The target is DNA recombination-mediator protein A.

Target sequence: MKWYTGVGSRETPANILKLMESVGFALASQGWTLRSGGAIGADQAFEKGMFRSVGYDQPYGWVPAEIYLPWAGYEDHHRDTHGGLNILPSYIKLEDERIAEGMAMAAHPAWEACKQGARKMHTRNVFQVLGKTLDQPSKMLIAWTRLDKHGNPKGGTATAIKLAQENGVEVFNLNKPEDYARIDKWIGGMK

Starting minibinder sequence: MTKEEEVLEIAKSMTRAEMLEILMYYVGPPNEELSDEELREALRRDAEVVYNDVVDIYEEKEQ

The predicted pose of the binder on its target:
Amino acid sequence: MKWYTGVGSRETPANILKLMESVGFALASQGWTLRSGGAIGADQAFEKGMFRSVGYDQPYGWVPAEIYLPWAGYEDHHRDTHGGLNILPSYIKLEDERIAEGMAMAAHPAWEACKQGARKMHTRNVFQVLGKTLDQPSKMLIAWTRLDKHGNPKGGTATAIKLAQENGVEVFNLNKPEDYARIDKWIGGMK
Amino acid sequence: MTKEEEVLEIAKSMTRAEMLEILMYYVGPPNEELSDEELREALRRDAEVVYNDVVDIYEEKEQ
Repeated sequence: MKWYTGVGSRETPANILKLMESVGFALASQGWTLRSGGAIGADQAFEKGMFRSVGYDQPYGWVPAEIYLPWAGYEDHHRDTHGGLNILPSYIKLEDERIAEGMAMAAHPAWEACKQGARKMHTRNVFQVLGKTLDQPSKMLIAWTRLDKHGNPKGGTATAIKLAQENGVEVFNLNKPEDYARIDKWIGGMK
Repeated sequence: MTKEEEVLEIAKSMTRAEMLEILMYYVGPPNEELSDEELREALRRDAEVVYNDVVDIYEEKEQ
């Protein structure tokens, strides 16, 4: 099975959101399964593209996505449980949740400053990259983030990027011109 | 100026997306949809934690 992680900052610009939707559409058409987190902005742009490819009228059929939520109802994800599309923390083994929390803590430069809601969000990001059982990494991660003065990603999505890099997952940050060009060319070639 | 006052002043020029990104990074998403003013107050309330990130956004806009 081919998984990719589609995520990004809530600050993702509108033109990038349109590209993310196109990516979600094209990759679903090519047999890729989306891993994402349901957040408004980037996550939902990938999700929208995927649904445009497979059709919104399959309410009980499997769709090629795994949406890892930090809790039930997150970002209006009450709709569409297409054969387990929305993956709640209660569907995760407690031991895997504890391992994922340890990974999130290691990846977050300010973990000690975080409150529990943020810690749950960052822990959820681990599953977006490594899968429900933490042993099936995505083939690639496609995101958009702010970059600091050294070109390093900022914000919550940066923890997913760091984890992906540490596990050999190829990362494309659409805020980097080269990565943008590679993704744009790739999906344009699927015509 | 206190950190709280400075954060609140800078937050007046921030978008909802900028404010939410910082809040989600340290605090988590709100349980309900907040107004812009409520988001600014949430940043002010946690000013000690969010200060550097809020100032970073301000300085990036000054470039």

All structures and binding effects here are model predictions, and experiments might show something different.

The first design put asparagine in place of the binder's Asp46, in helix 3, and was predicted to leave binding about unchanged. A salt bridge to the target's Lys115 dwindled to a slight contact, suggesting that the charge was dispensable. The starting sequence remained the working design.

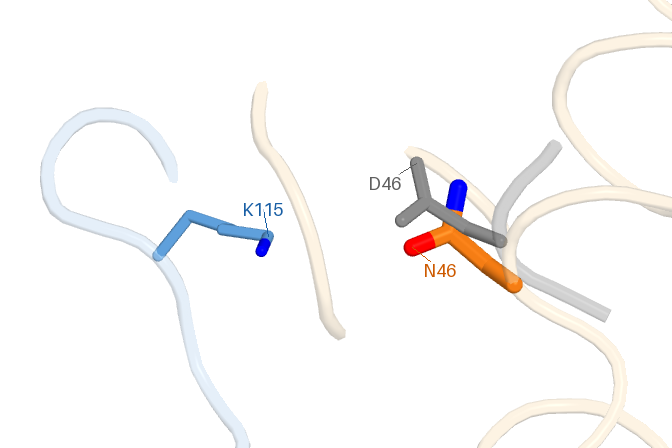
Asparagine in place of Asp46 near the target's Lys115, with the old side chain gray, the new one orange and target residues blue. In every panel, a dashed line is a polar contact in that particular model; only those that persist from model to model count as bonds in the text.

Glutamate in place of Tyr26, in helix 2, and tryptophan in place of Glu60, in helix 3, were predicted to weaken binding and were dropped. Tyr26 had made a backbone hydrogen bond with the target's Lys115, and Glu60 a salt bridge with its Arg146. Tryptophan cannot form that bridge, but without a reliable modelled complex the cause stayed uncertain.

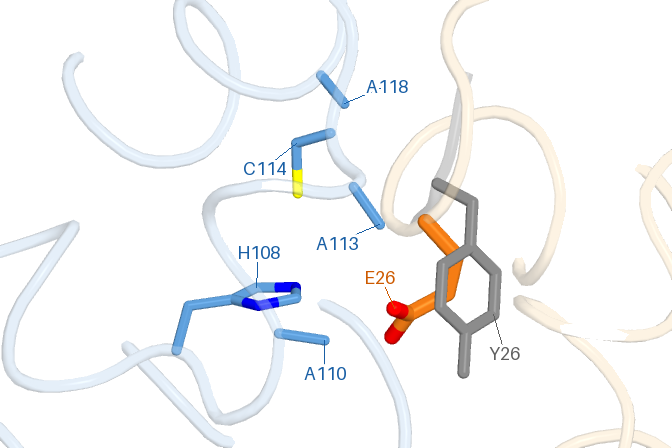
Glutamate in place of Tyr26, with the target's His108, Ala113 and Cys114.

A design with glycine in place of Pro29, serine in place of Glu32, asparagine in place of Asp46 and aspartate in place of Glu48 scored above the start. In the binder's loop, Gly29 gave up most of proline's packing against the target's Trp71 and Met121, while Ser32 gained a hydrogen bond to its Glu75. A flexible loop with one less negative charge may have approached that glutamate more easily. Asp48 made no lasting contact, and Asn46 had been neutral alone. All four edits entered the working design.

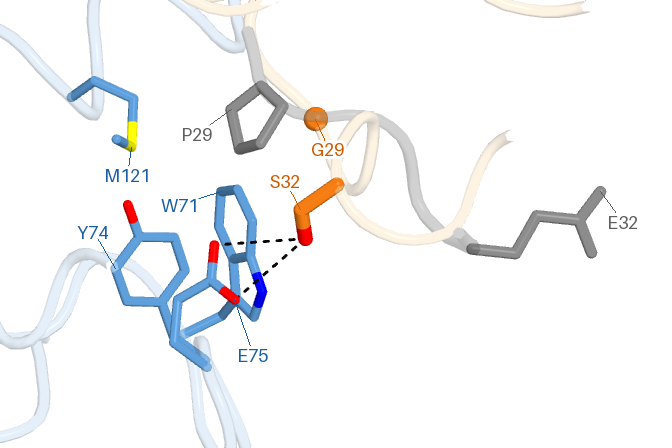
Glycine in place of Pro29 and serine in place of Glu32, with the target's Trp71, Glu75 and Met121.

With histidine in place of Tyr26 and glycine in place of Glu60, the binder was predicted to bind worse, and neither edit was kept. In the working design, Tyr26 lay against the target's Ala113, and Glu60 paired with its Arg146 and Lys154. Glycine removes that charge and tends to destabilize helices, though the variant could not be placed reliably enough to show what changed.

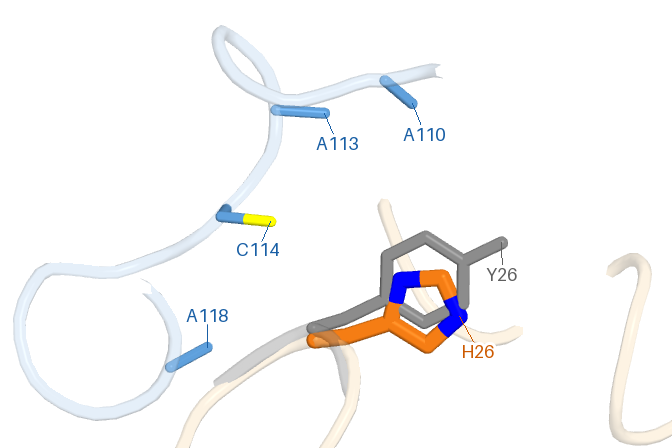
Histidine in place of Tyr26, with the target's Ala110, Ala113 and Cys114.

Leucine in place of Met14 and glutamate in place of Met24 were predicted to strengthen binding, and both were carried forward. Loop position 14 stayed clear of the target. In helix 2, Glu24 preserved methionine's packing against the target's Arg10 and Met121 and added a salt bridge to Arg10. That bridge plausibly helped, although the new charge also lay near the target's negative Glu75.

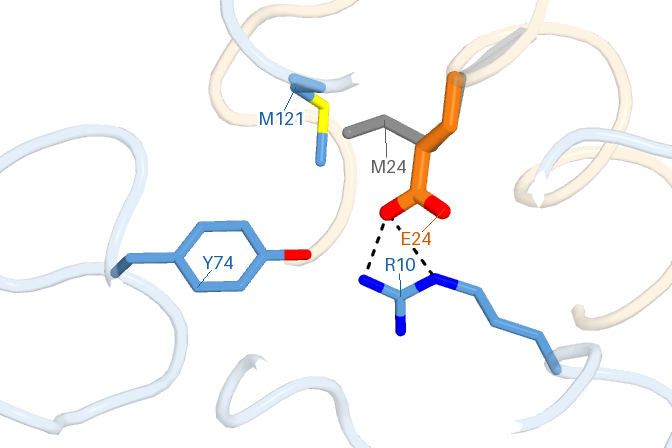
Glutamate in place of Met24, with the target's Arg10, Tyr74 and Met121.

Aspartate in place of Glu24 was predicted to improve binding and joined the working design. Shorter by one carbon, it kept the packing and the bridge to the target's Arg10 but no longer crowded its Glu75. This single edit suggested that an acid's reach mattered here, with the shorter one keeping the attraction and avoiding the repulsion.

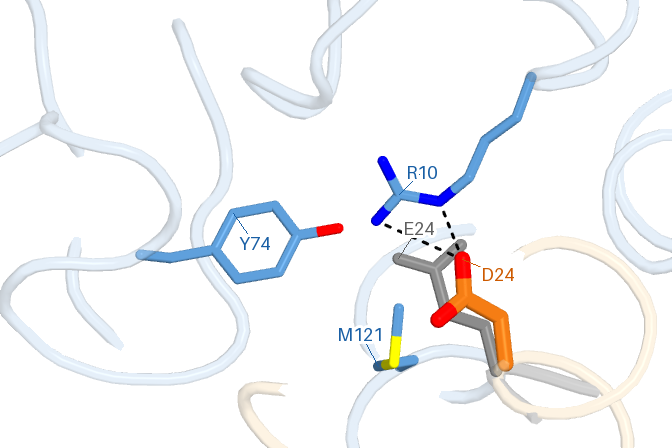
Aspartate in place of Glu24, with the target's Arg10, Tyr74 and Met121.

The next design had tyrosine in place of Glu21, asparagine in place of Tyr26, leucine in place of Val49 and aspartate in place of Glu60. It was expected to be a much weaker binder and was discarded. Glu21, in helix 2, had hydrogen-bonded to the target's Ser9 and the backbone of its Arg10 and Gly156, a network that a bulky ring would struggle to reproduce. With four edits and no trustworthy modelled complex, however, none could be singled out.

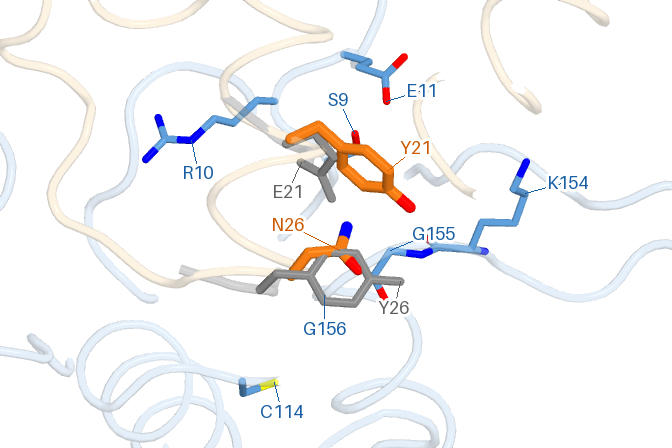
Tyrosine in place of Glu21 and asparagine in place of Tyr26, laid onto the earlier design's pose, with the target's Ser9, Arg10, Cys114 and Gly156.

Arginine in place of Glu18, in helix 2, and aspartate in place of Val49, in helix 3, scored below the working design and were set aside. Arg18 gained a salt bridge to the target's Glu11 but faced the like charge of its Arg146, formerly Glu18's partner. Asp49 added a bridge to the target's Lys115. The first edit had only moved a repulsion, and the second may have paid for stripping water from a charge beside the target's Ala113.

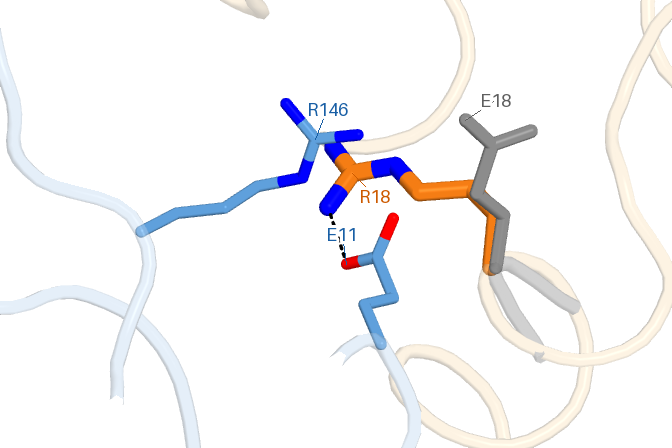
Arginine in place of Glu18, with the target's Glu11 and Arg146.

Proline in place of Gly29 and glutamate in place of Ser32, the original loop residues, were predicted to impair binding greatly. Proline packed against the target's Trp71, Tyr74 and Met121, but the hydrogen bond to its Glu75 vanished, as did the binder's Asp24 contact with Met121. The reversal supported glycine and serine as a pair, without separating their contributions, and both stayed.

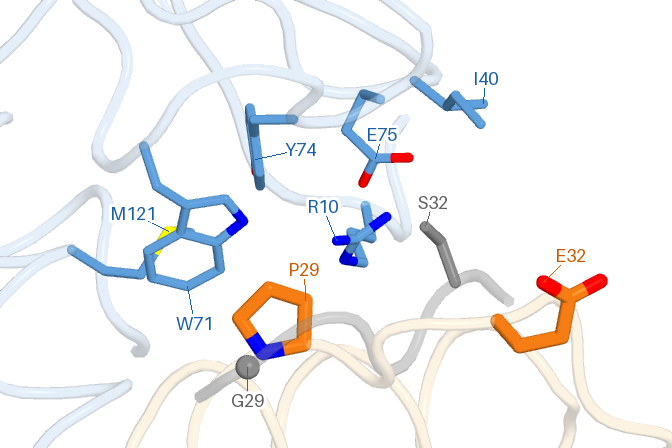
Proline in place of Gly29 and glutamate in place of Ser32, with the target's Trp71, Tyr74, Glu75 and Met121.

Another design combined methionine in place of Leu20 with leucine in place of each of Gly28, Val49 and Ile57. It scored far below the working design and was dropped. Met20 and Leu49 kept their predecessors' contacts, Leu57 packed against the target's Arg146, and Leu28 against its Trp71 and Gly117. Meanwhile the binder's Glu21 and Val27 lost hydrogen bonds to the backbone of the target's Gly156 and Ala118, respectively. Bulk at position 28 may have pushed the neighboring backbone away.

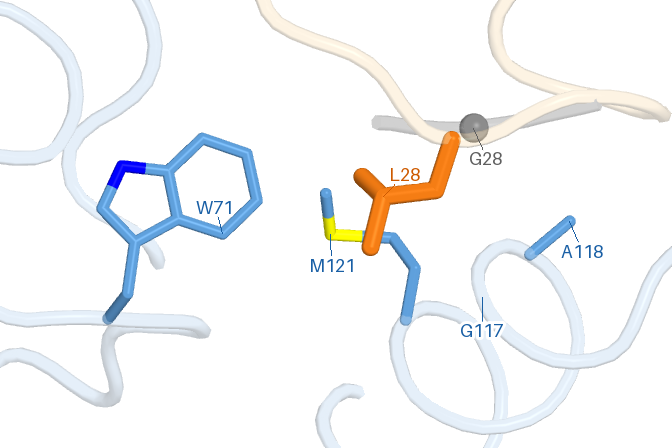
Leucine in place of Gly28, with the target's Trp71, Gly117, Ala118 and Met121.

Isoleucine in place of Glu21 and tryptophan in place of Tyr26 were predicted to weaken binding and were not retained. Tryptophan spread across the target's His108, Ala110, Ala113 and Cys114 and kept the backbone bond to its Lys115. Isoleucine touched the target's Arg10 and Glu11 but lost all of glutamate's hydrogen bonds, a cost that the broader packing perhaps could not repay.

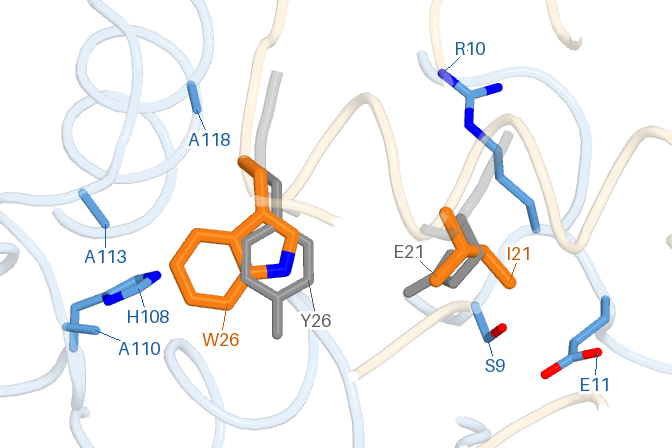
Isoleucine in place of Glu21 and tryptophan in place of Tyr26, with the target's Ser9, Arg10, His108 and Ala113.

Methionine in place of Leu34 was predicted to make little difference to binding. Neither side chain at this loop position made lasting contact with the target, and leucine stayed.

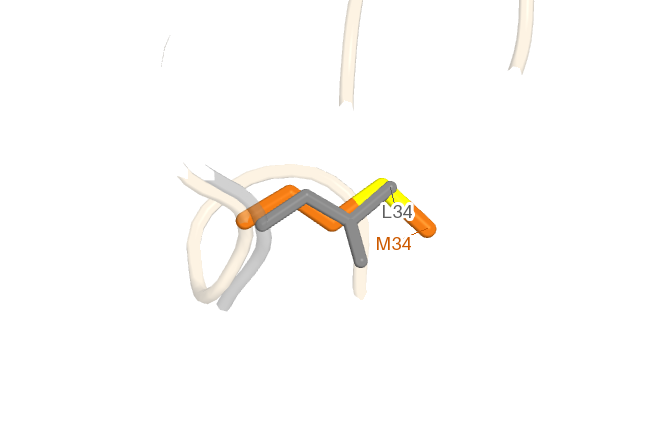
Methionine in place of Leu34, with no target residue close enough to draw.

With phenylalanine in place of Val27, in helix 2, the design was predicted to bind far worse. The backbone hydrogen bond to the target's Ala118 survived and the ring reached its Lys115, while the binder's Val49 lost contact with the target's Ala113. The ring may have been too large for this spot, though these modest changes did not fully explain the drop. Valine was kept.

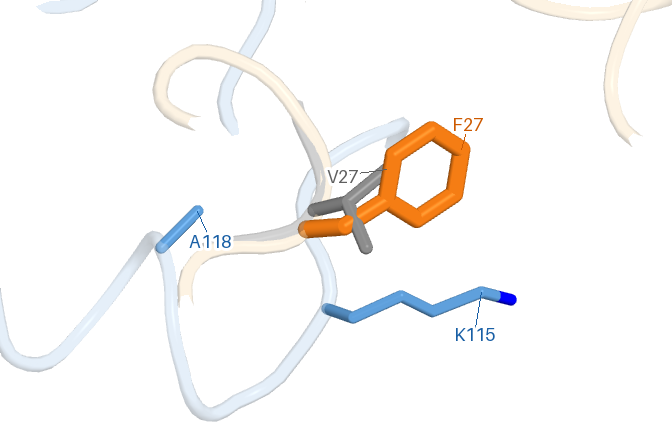
Phenylalanine in place of Val27, with the target's Lys115 and Ala118.

Threonine in place of Ser13, phenylalanine in place of Asn31 and isoleucine in place of Val49 were expected to give a stronger binder, and all entered the working design. Position 13, in helix 1, and loop position 31 had no steady target contact before or after. Ile49 packed against the target's Lys115 instead of its Ala113. Lysine's hydrocarbon stem can suit such a partner, but the other edits might have contributed through the binder's own fold.

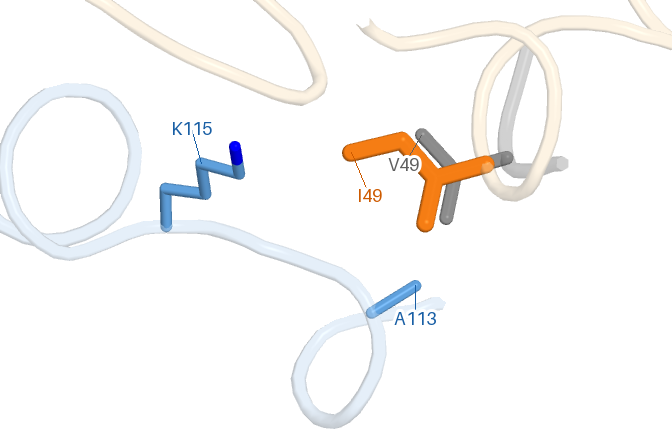
Isoleucine in place of Val49, with the target's Ala113 and Lys115.

Tyrosine in place of Glu18 and threonine in place of Glu60 scored below the working design and were discarded. Tyr18 still lay against the target's Glu11, now without repulsion, but Thr60 lost the salt bridges to its Arg146 and Lys154. That loss seemed the likelier cause.

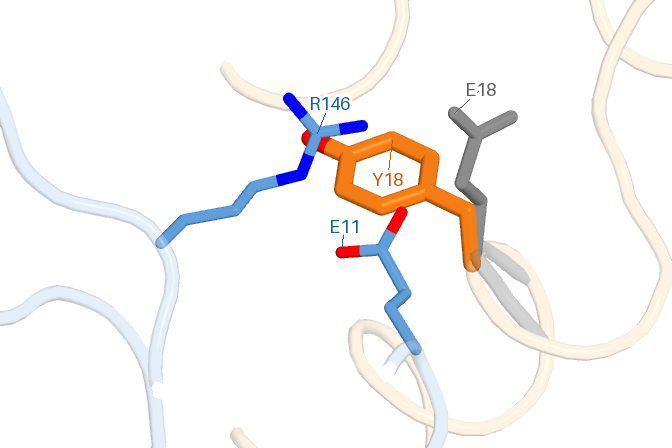
Tyrosine in place of Glu18, with the target's Glu11 and Arg146.

Leucine in place of Asn46 was predicted to weaken binding sharply, so asparagine stayed. In the working design it hydrogen-bonded to the target's Lys115. Leucine made no lasting contact, and the binder's Ile49 also lost its packing against that lysine. Since aspartate and asparagine had performed alike, this position appeared to need polarity more than charge.

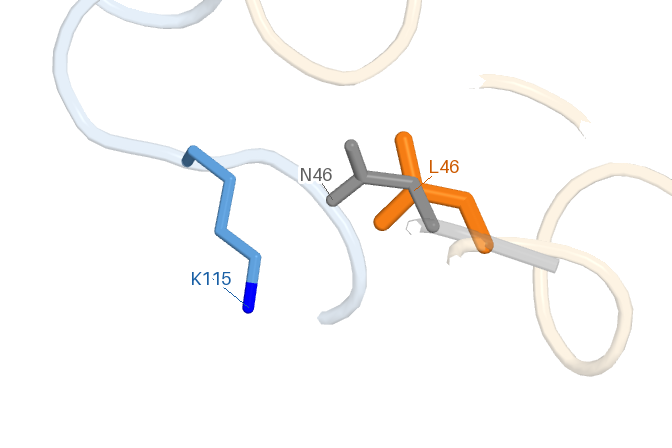
Leucine in place of Asn46, with the target's Lys115.

The best design overall was the one that introduced Thr13, Phe31 and Ile49, retaining Leu14, Asp24, Gly29, Ser32, Asn46 and Asp48. It was predicted to bind far better than the start, with a confidently modelled interface.

Final sequence: MTKEEEVLEIAKTLTRAEMLEILDYYVGGPFSELSDEELREALRRNADIVYNDVVDIYEEKEQ

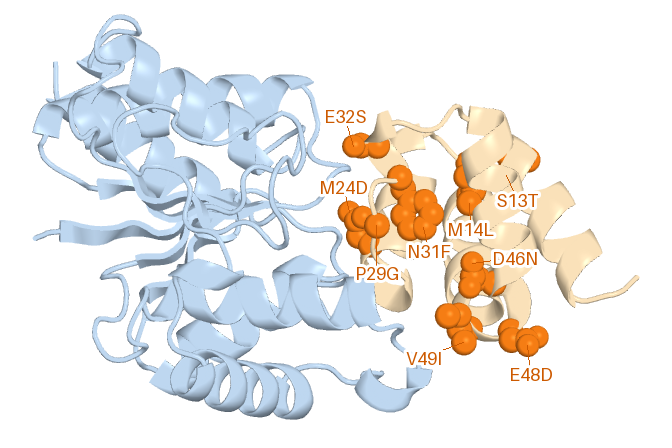
The final complex, with the target pale blue, the binder pale orange and side chains that differ from the start shown as orange spheres.

For this target, the predictions favor an interface carried mainly by the binder's helix 2. The clearest preferences are a short acid at position 24, reaching the target's Arg10 while avoiding its Glu75, and a compact side chain at 27, whose backbone bonds to the target's Ala118. Glu21 supplies hydrogen bonds to the target's Ser9 and Arg10, Tyr25 lies against its His108, Gly155 and Gly156, and Tyr26 against its Ala113. The evidence there is less direct, since Tyr25 was never varied and the other two changed only alongside further edits.

In the binder's loop, the predictions favor Gly29 paired with Ser32, which bonds to the target's Glu75. In helix 3, they favor a small polar residue at 46 and, more tentatively, isoleucine at 49, both meeting the target's Lys115, with glutamate at 60 for its Arg146 and Lys154. They argue against a large ring at binder position 27, a nonpolar residue at 46, proline and glutamate together at 29 and 32, and possibly bulk at 28. Extra packing that came at the expense of hydrogen bonds repeatedly accompanied weaker predicted binding.